# Fitting a nanobody to a cupin domain

The surface this nanobody covers is a stretch of beta strands and the loops around them, with a mixture of nonpolar, polar and charged side chains. It belongs to the target, a cupin domain protein from Coriobacteriia. All structures and outcomes here are computed rather than measured, with each mutation judged by comparing predicted interfaces.

Target sequence, which may be one domain of the protein: MGLRNLPTDVARTLTSLIDDAEPGRISSCSLTRLSDACQITLLSFAAGESVSDEEYPADTMYYLLEGCASITFAQEGRAPVPLAAGEVFLVPAGVRHAVEPAGAIKLLQLSL

Starting nanobody: DVQLVESGGGLVQPGGSLRLSCAASGFTSPPKYMGWFRQAPGKEREFIGAISEDGKTKYYADSEQGRFTISRDNSKNTLYLQMNSLRPEDTAVYYCAKLKYGFRGDYGDNDVEYWGQGTLVTVSS

In silico complex, binder last:
């Protein structure tokens, strides 16, 4: 297991490692190899984009780097969790959820 | 039997465009997550992008922003890749795939449920 696409010469912010996604798109930059069990990814959402109805076999951490978002759940009656820049939230394995930005965002996703 | 069959590959000059198609058959309902990958000679297969069931959410590897567009037509069970401003480094075998999971930052072999056979794109003068 190894890390990739990270600086080894000068320190940089995570937000500087991925460009803003073009309108109508979500873009990604993987920090781990395709064959790794652990996945660490930078994501950039253009305004108006979202990820819905996600369920992963591994625990998944969302660390919001830029912008504002909510995590919402398929479970009836469960309140959305607001997420501001600098905040983290863990979605346990098997929990169906969505990521609902309020405008453009950048986030770090980690699945173990 | 589930089958994914790519078509539309061929020889194109630099700066040109191609539209690839992937006909999906054998599914009882439209595949939920579909994607495109490519493998250049001597390189590992790499993710290009993915699209949601309803076609509204499109997900691209950062390296391919702006030149490629994924779309789907569920009435024809067909996935498309529009490639513009082609460069010699885009020369590769392009693969259609049915993905096991929703959007992730990247997809490994364990994230793909079915692969197509591939279609060759050659960008050369």
């Amino acid at each position: 297991m190894g890390l990739r696409n990270l600086p080894t010469d000068v320190a940089r912010t995570l937000t500087s490692l991925i460009d803003d996604a073009e309108p109508g798109r979500i873009s990604s930059c993987s920090l781990t190899r395709l064959s790794d069990a652990c996945q660490i990814t930078l994501l950039s959402f253009a305004a108006g984009e979202s990820v819905s109805d996600e369920e992963y076999p591994a625990d998944t951490m969302y660390y919001l780097l830029e912008g504002c978002a909510s995590i919402t759940f398929a479970q009836e009656g469960r309140a959305p969790v607001p997420l501001a820049a600098g905040e983290v939230f863990l979605v346990p394995a098997g929990v169906r959820h969505a990521v609902e930005p309020a405008g453009a965002i950048k986030l770090l996703q980690l699945s173990l | 039997d589930v089958q994914l069959v790519e078509s539309g590959g061929g020889l194109v000059q630099p700066g040109g465009s191609l539209r690839l198609s992937c006909a999906a058959s054998g599914f009882t309902s439209p595949p939920k997550y579909m994607g495109w990958f490519r493998q250049a000679p001597g390189k590992e297969r790499e993710f290009i992008g993915a699209i949601s069931e309803d076609g509204k959410t499109k997900y691209y590897a950062d390296s391919e922003q702006g030149r490629f567009t994924i779309s789907r037509d569920n009435s024809k069970n067909t996935l498309y890749l529009q490639m513009n401003s082609l460069r010699p480094e885009d020369t590769a075998v392009y693969y259609c795939a049915k993905l096991k999971y929703g959007f992730r930052g990247d997809y490994g072999d364990n994230d793909v449920e079915y692969w197509g056979q591939g279609t060759l794109v050659t960008v050369s003068s």

Numbering runs sequentially along each chain, without an antibody scheme, and mutations are always in the binder. The starting design has no reliable placement on the target.

## CDR3 and CDR2

The D106R, G108D variant is thought to leave this binder less able to bind the target than the starting design. It reverses one charge in CDR3 and puts a carboxylate where a flexible glycine was. Neither design docks convincingly, so there are no trustworthy contacts to explain the loss, and both mutations are dropped.

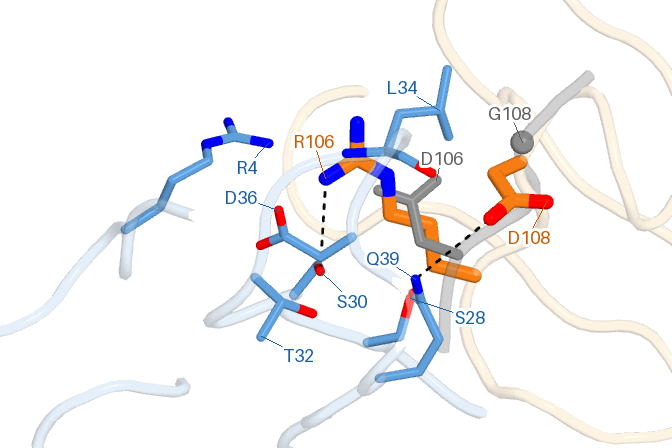
D106R and G108D near target Arg4, Ser28, Leu34 and Gln39, with old side chains in gray, new ones in orange and target residues in blue. Throughout, dashed lines are the polar contacts of just the one model drawn; the text follows the consensus of the predictions, so the two can differ.

For the T57Y, Y107F variant, we'd expect binding to be weaker than the starting design's. CDR2 gains an aromatic ring and CDR3 loses a hydroxyl. The placement is still uncertain and the two effects cannot be separated, so we stay with the starting sequence.

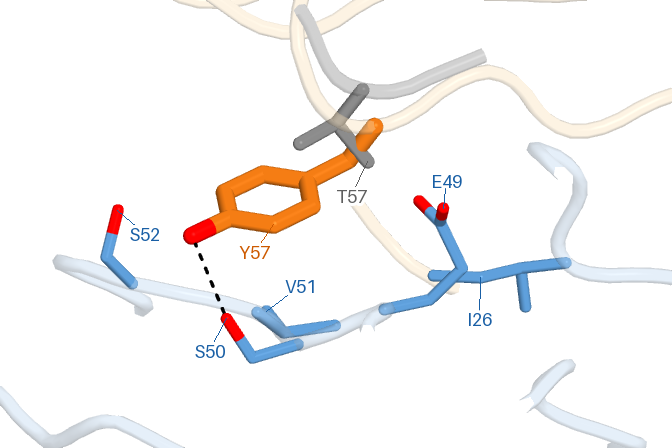
T57Y beside target Ile26, Glu49, Ser50 and Val51.

With F103L, predicted affinity rises relative to the starting design. The nanobody now takes up a defined position, in which Leu103 of CDR3 rests against target Leu43 and Val51 and its backbone hydrogen-bonds to target Gln109. Leucine keeps the hydrophobic character of phenylalanine in a smaller, more adaptable shape, which may suit this aliphatic patch, although we have no dependable view of the old ring for comparison. This becomes the best design so far.

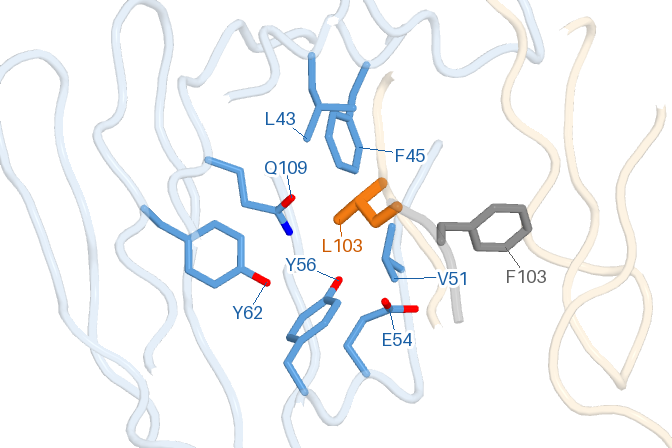
F103L among target Leu43, Phe45, Val51 and Gln109.

Judged against the best design so far, D111P is predicted to diminish binding. This CDR3 position lies at the margin, where the aspartate grazes target Gln39 and the proline grazes target Leu34. Yet the whole binder shifts. Its Tyr59, Tyr101 and Arg104 find contacts with target Ser28, Glu55 and Thr41, respectively, while its Thr57, Asp62 and Arg104 lose their packing against target Val51, Ile18 and Gln39. Proline's restricted backbone may be reshaping the loop, and Asp111 stays.

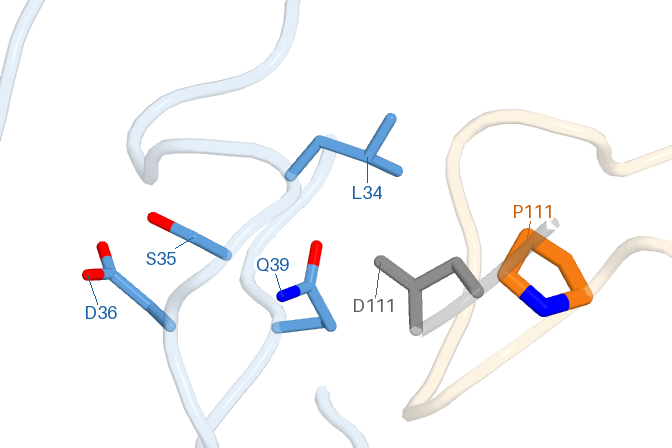
D111P near target Leu34, Ser35, Asp36 and Gln39.

The R104I variant is thought to leave this binder far better able to bind the target. In CDR3, Arg104 lay against target Gln39, with a hydrogen bond from its backbone to target Ser28. Ile104 instead nestles among target Ile26, Leu43 and Val51, and its backbone bonds to target Glu54 and Tyr56. The likely gain comes from burying a compact hydrocarbon against nonpolar surface while satisfying the main chain.

The rest of the interface adjusts too. Binder Phe37 meets target Leu34 and binder Tyr59 engages target Ser28, while binder Thr57 leaves target Val51. A salt bridge from binder Asp106 to target Arg4 disappears, as does a hydrogen bond from binder Asn110 to target Asp36. R104I is carried forward with F103L.

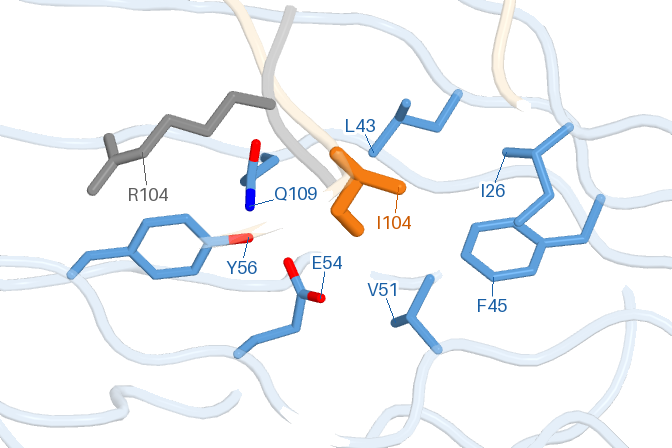
R104I, with the old binder laid onto the new pose, among target Ile26, Leu43, Val51, Glu54 and Tyr56.

## CDR1, CDR3 and the target's acidic loop

For K32P, we'd expect binding to be far weaker than that of the best design so far. Lys32 in CDR1 lies along target Asp53 and forms a salt bridge with it, despite the nearby positive charge of target Arg96. With proline, the complex no longer has a reliable arrangement. Both the missing charge and the constrained backbone could contribute, and the mutation is discarded.

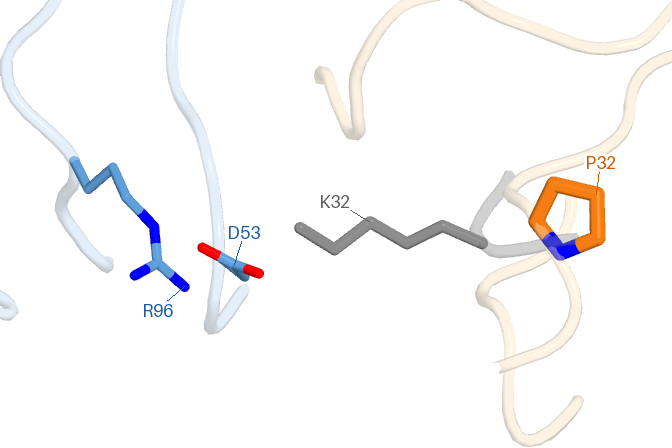
K32P, with the variant laid onto the earlier design's pose, beside target Asp53 and Arg96.

For the K32H, G102H variant, predicted affinity falls. His32 makes no lasting contact, so the salt bridge to target Asp53 is gone. In CDR3, where Gly102 only skimmed target Glu54 and Tyr56, His102 leans on Glu54 and hydrogen-bonds with the target backbone at Asp53 and Glu55. Nearby CDR3 residues also gain contacts, but binder Tyr33, Lys58 and Tyr59 lose hydrogen bonds. The additions apparently fail to cover the losses, though neither mutation can be blamed alone. Neither is kept.

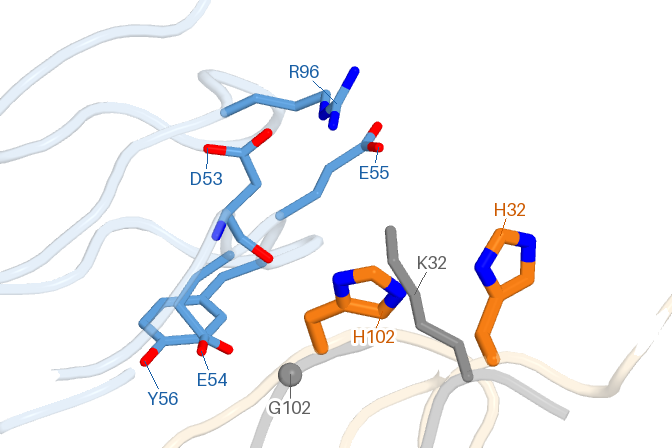
G102H and K32H beside target Asp53, Glu54, Glu55, Tyr56 and Arg96.

Against the best design so far, K32N confers greatly diminished binding in the prediction. The lysine's pairing with target Asp53 is removed, and once more the binder cannot be placed with confidence. Asparagine lacks proline's backbone restriction, so the loss of the long, positive side chain looks like the common cause. Lys32 stays.

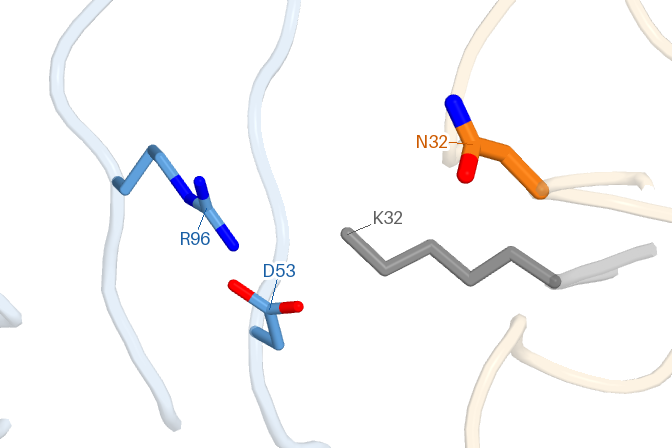
K32N next to target Asp53 and Arg96.

The Y33N variant is thought to leave this binder about as able to bind the target as before. Tyr33 in CDR1 hydrogen-bonds to the backbone of target Asp53, whereas Asn33 finds no steady partner. Binder Lys32 also stops packing against Asp53, though its salt bridge survives. That suggests the charge pair matters more than the contacts around it. With nothing gained, Tyr33 is retained.

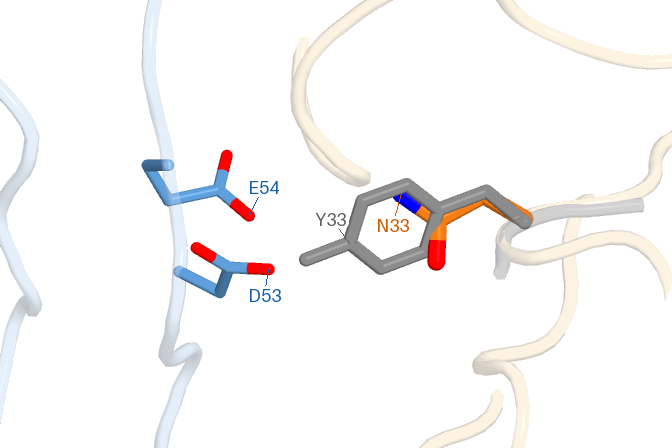
Y33N beside target Asp53 and Glu54.

For L103I, we'd expect far weaker binding than with the best design so far. Both isomers touch target Val51 and make a backbone hydrogen bond to target Glu54. Elsewhere, binder Ile104 gains packing against that glutamate and binder Asp106 loses it against target Gln39. These small differences do not explain so large a drop. Branching next to the backbone may strain this part of CDR3, but that is conjecture. Leu103 stays.

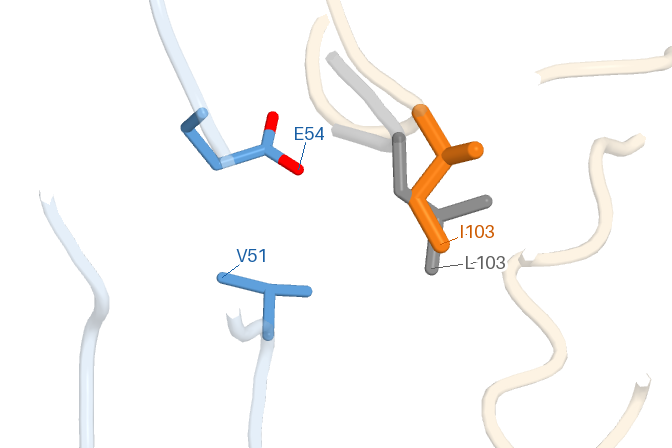
L103I against target Val51 and Glu54.

## The target's strands and the flank of CDR3

For the Y59D, D106N variant, predicted affinity rises sharply. Tyr59 in CDR2 spread across target Ile26, Ser27, Ser28 and Leu43, and the smaller Asp59 keeps just the packing on Ile26 and a hydrogen bond to Ser28. In CDR3, Asp106 contacted target Ser30, Gln39 and Thr41, while Asn106 has no persistent partner.

Both sites therefore touch less of the target, but main-chain hydrogen bonds appear between binder Tyr101 and target Glu55, and between binder Asp109 and target Leu34. Perhaps giving up the local contacts lets CDR3 settle more comfortably. We cannot divide the credit, and both mutations join the best design so far.

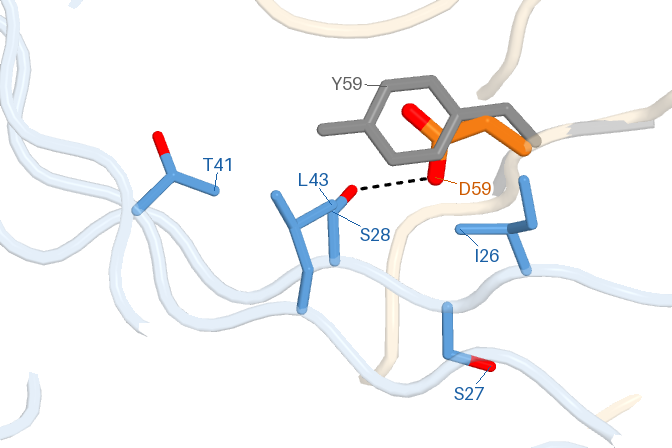
Y59D beside target Ile26, Ser27, Ser28 and Leu43.

Judged against this new design, Y107L confers essentially no change in predicted binding. Tyr107 in CDR3 only brushes target Ser28, Leu34 and Gln39, and leucine brushes the latter two. The ring seems to contribute little at this peripheral site, and the mutation is not adopted.

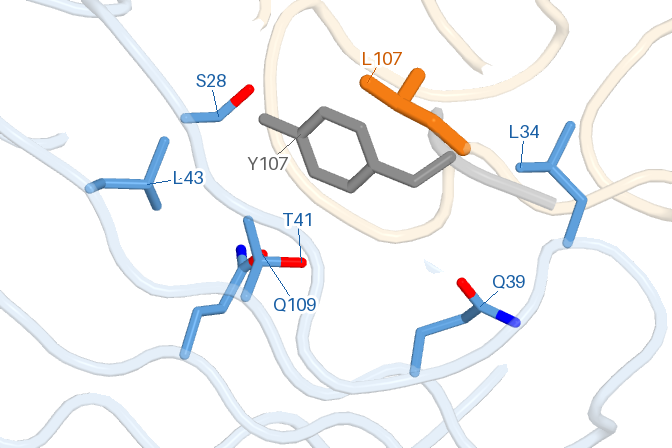
Y107L near target Ser28, Leu34 and Gln39.

## The CDR1 and CDR2 contacts

K32N, now made in the design carrying Asp59 and Asn106, is thought to leave the binder less able to bind the target. Asn32 replaces neither the packing nor the salt bridge with target Asp53, although binder Asp59 gains a hydrogen bond to the backbone of target Ser28. The penalty is milder than before and the binder stays docked, possibly because the rest of the interface now holds it better. Lys32 is retained.

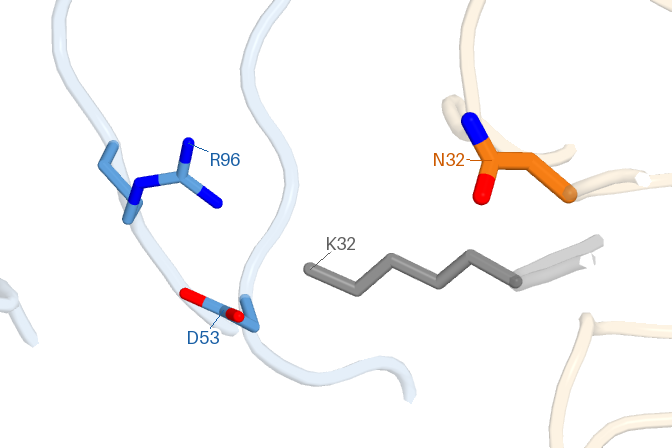
K32N with target Asp53 and Arg96.

For the D59E, G108D variant, we'd expect binding to be weaker than that of the best design so far. Glu59 preserves the contacts with target Ile26 and Ser28 and adds packing against the serine. Asp108, like the glycine, hardly reaches target Leu34 and Gln39, but it also approaches target Asp36. Charge repulsion, lost glycine flexibility or the longer side chain at position 59 could each be responsible. Both mutations are set aside.

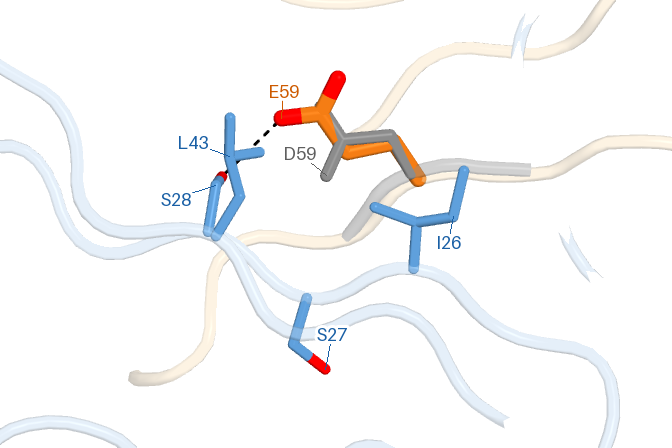
D59E beside target Ile26, Ser27, Ser28 and Leu43.

With K32Y and D59Y together, computed affinity falls steeply. Tyr32 loses the lysine's hold on target Asp53. The restored Tyr59 merely grazes target Ile26, without the hydrogen bond to target Ser28 or its earlier broad packing. CDR3 loosens too, as binder Tyr101 loses its main-chain bond to target Glu55 and binder Leu103 comes off target Val51. The two bulky rings may together disturb how the nanobody sits, and neither is kept.

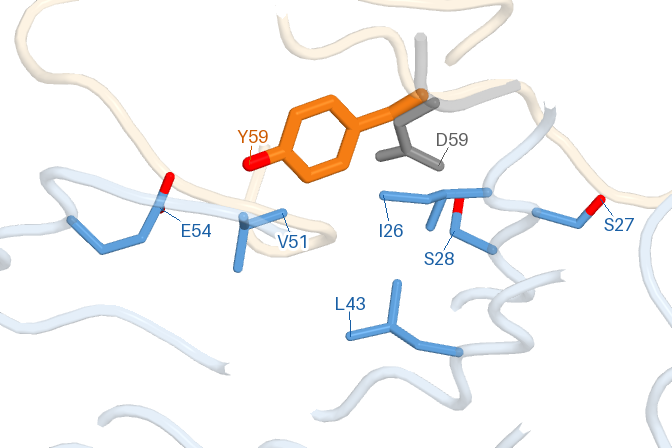
D59Y near target Ile26, Ser28, Leu43 and Val51.

## Around the acidic loop and the nonpolar patch

Relative to the best design so far, Y33I with G102R is predicted to diminish binding. Ile33 gives up the tyrosine's hydrogen bond to the backbone of target Asp53. Arg102, replacing a glycine that scarcely met target Glu54, packs against Asp53, bonds to its backbone and forms a salt bridge with it. Binder Lys32 meanwhile loses that same aspartate. The arginine thus seems to displace an existing charge partner, though its effect is not isolated from that of Y33I. The pair is dropped.

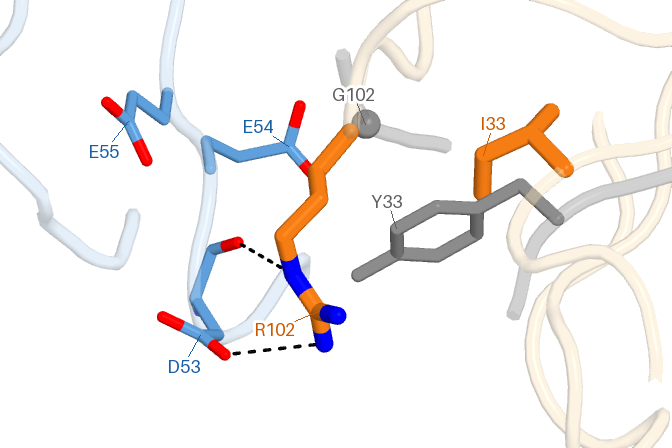
G102R and Y33I beside target Asp53, Glu54 and Glu55.

The I104T variant is thought to leave this binder far less able to bind the target. Threonine still reaches target Ile26, but loses target Leu43 and Val51 along with the backbone bonds to target Glu54 and Tyr56. The bond from binder Tyr101 to target Glu55 goes as well, and moving binder Asp62 away from the like-charged target Asp19 does not compensate. Since threonine branches as isoleucine does, its smaller size and polar hydroxyl are the likely trouble. Ile104 stays.

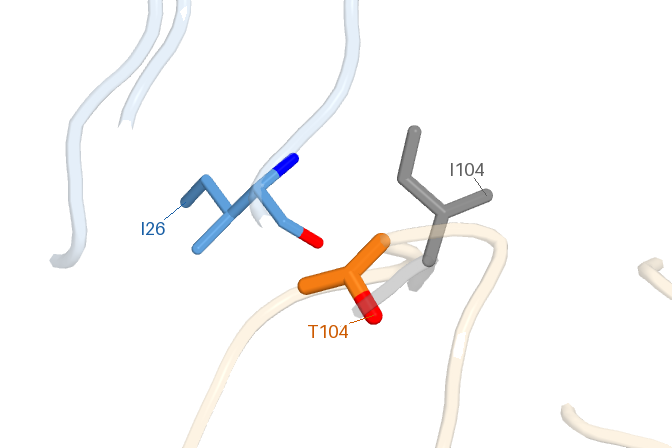
I104T, with the old binder laid onto the new pose, next to target Ile26.

For the Y33F, Y107P variant, we'd expect binding roughly on par with the best design so far. Phe33 trades the hydrogen bond to target Asp53 for packing against it, and Pro107 stays at the fringe near target Leu34 and Gln39. Binder Ile104, Gly105 and Asn106 gain contacts with target Phe45, Gln109 and Ser28, respectively, without evident benefit. This agrees with the tolerance seen for single mutations at positions 33 and 107, and neither change is adopted.

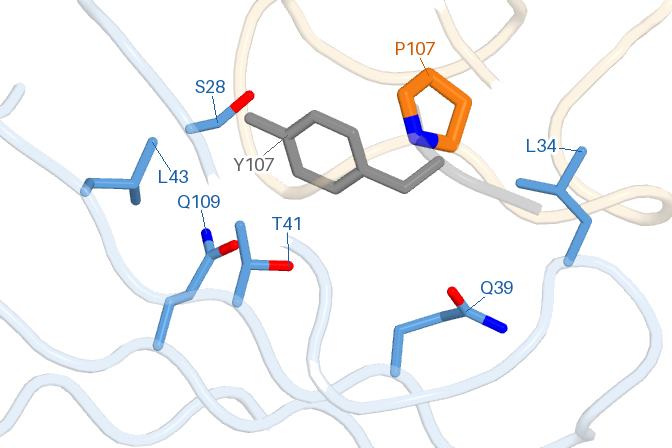
Y107P near target Ser28, Leu34, Gln39 and Gln109.

## The interface as a whole

The best design overall carries Y59D, F103L, R104I and D106N. Its interface is confidently modelled, and it is predicted to bind far better than the starting nanobody.

Final sequence: DVQLVESGGGLVQPGGSLRLSCAASGFTSPPKYMGWFRQAPGKEREFIGAISEDGKTKDYADSEQGRFTISRDNSKNTLYLQMNSLRPEDTAVYYCAKLKYGLIGNYGDNDVEYWGQGTLVTVSS

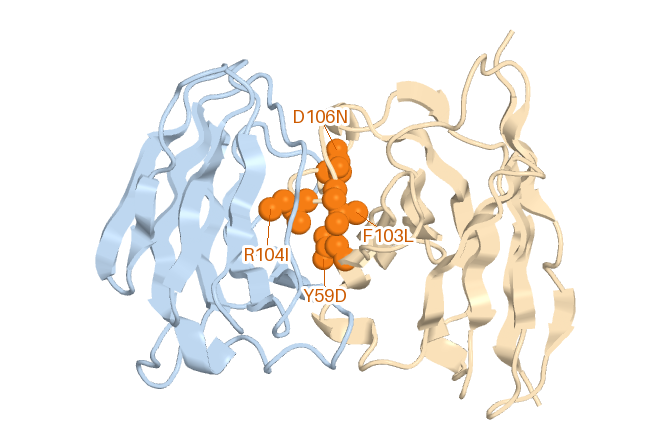
The whole final complex, with the target in pale blue, the binder in pale orange and the side chains that differ from the start as orange spheres.

Above all, the predictions favor a CDR3 that brings aliphatic side chains to target Ile26, Leu43 and Val51 while its backbone hydrogen-bonds along target Glu54 to Tyr56. Shape matters here. Binder position 103 prefers leucine to phenylalanine or isoleucine, and position 104 strongly prefers isoleucine to arginine or threonine. Beside this core, the predictions favor lysine at binder position 32, paired with target Asp53.

They also favor the combination of Asp59 and Asn106 in the binder. Around Asp59, binder Lys58, Tyr60 and Asp62 pair backbone to backbone with the target strand from Ile26 to Ser28. Further framework contacts, untested by mutation, put binder Phe37 against target Leu34 and binder Glu44 in a salt bridge with target Arg4.

Binder positions 33 and 107 appear permissive. The changes to avoid are polarity at 104, beta branching at 103, removal of Lys32 and proline at 111. Larger residues in place of Gly102 and aspartate in place of Gly108 are also suspect, though they were only tried alongside other mutations. On this surface, the predictions reward preserving the nonpolar fit, the backbone pairing and the lysine salt bridge more than adding contacts around them.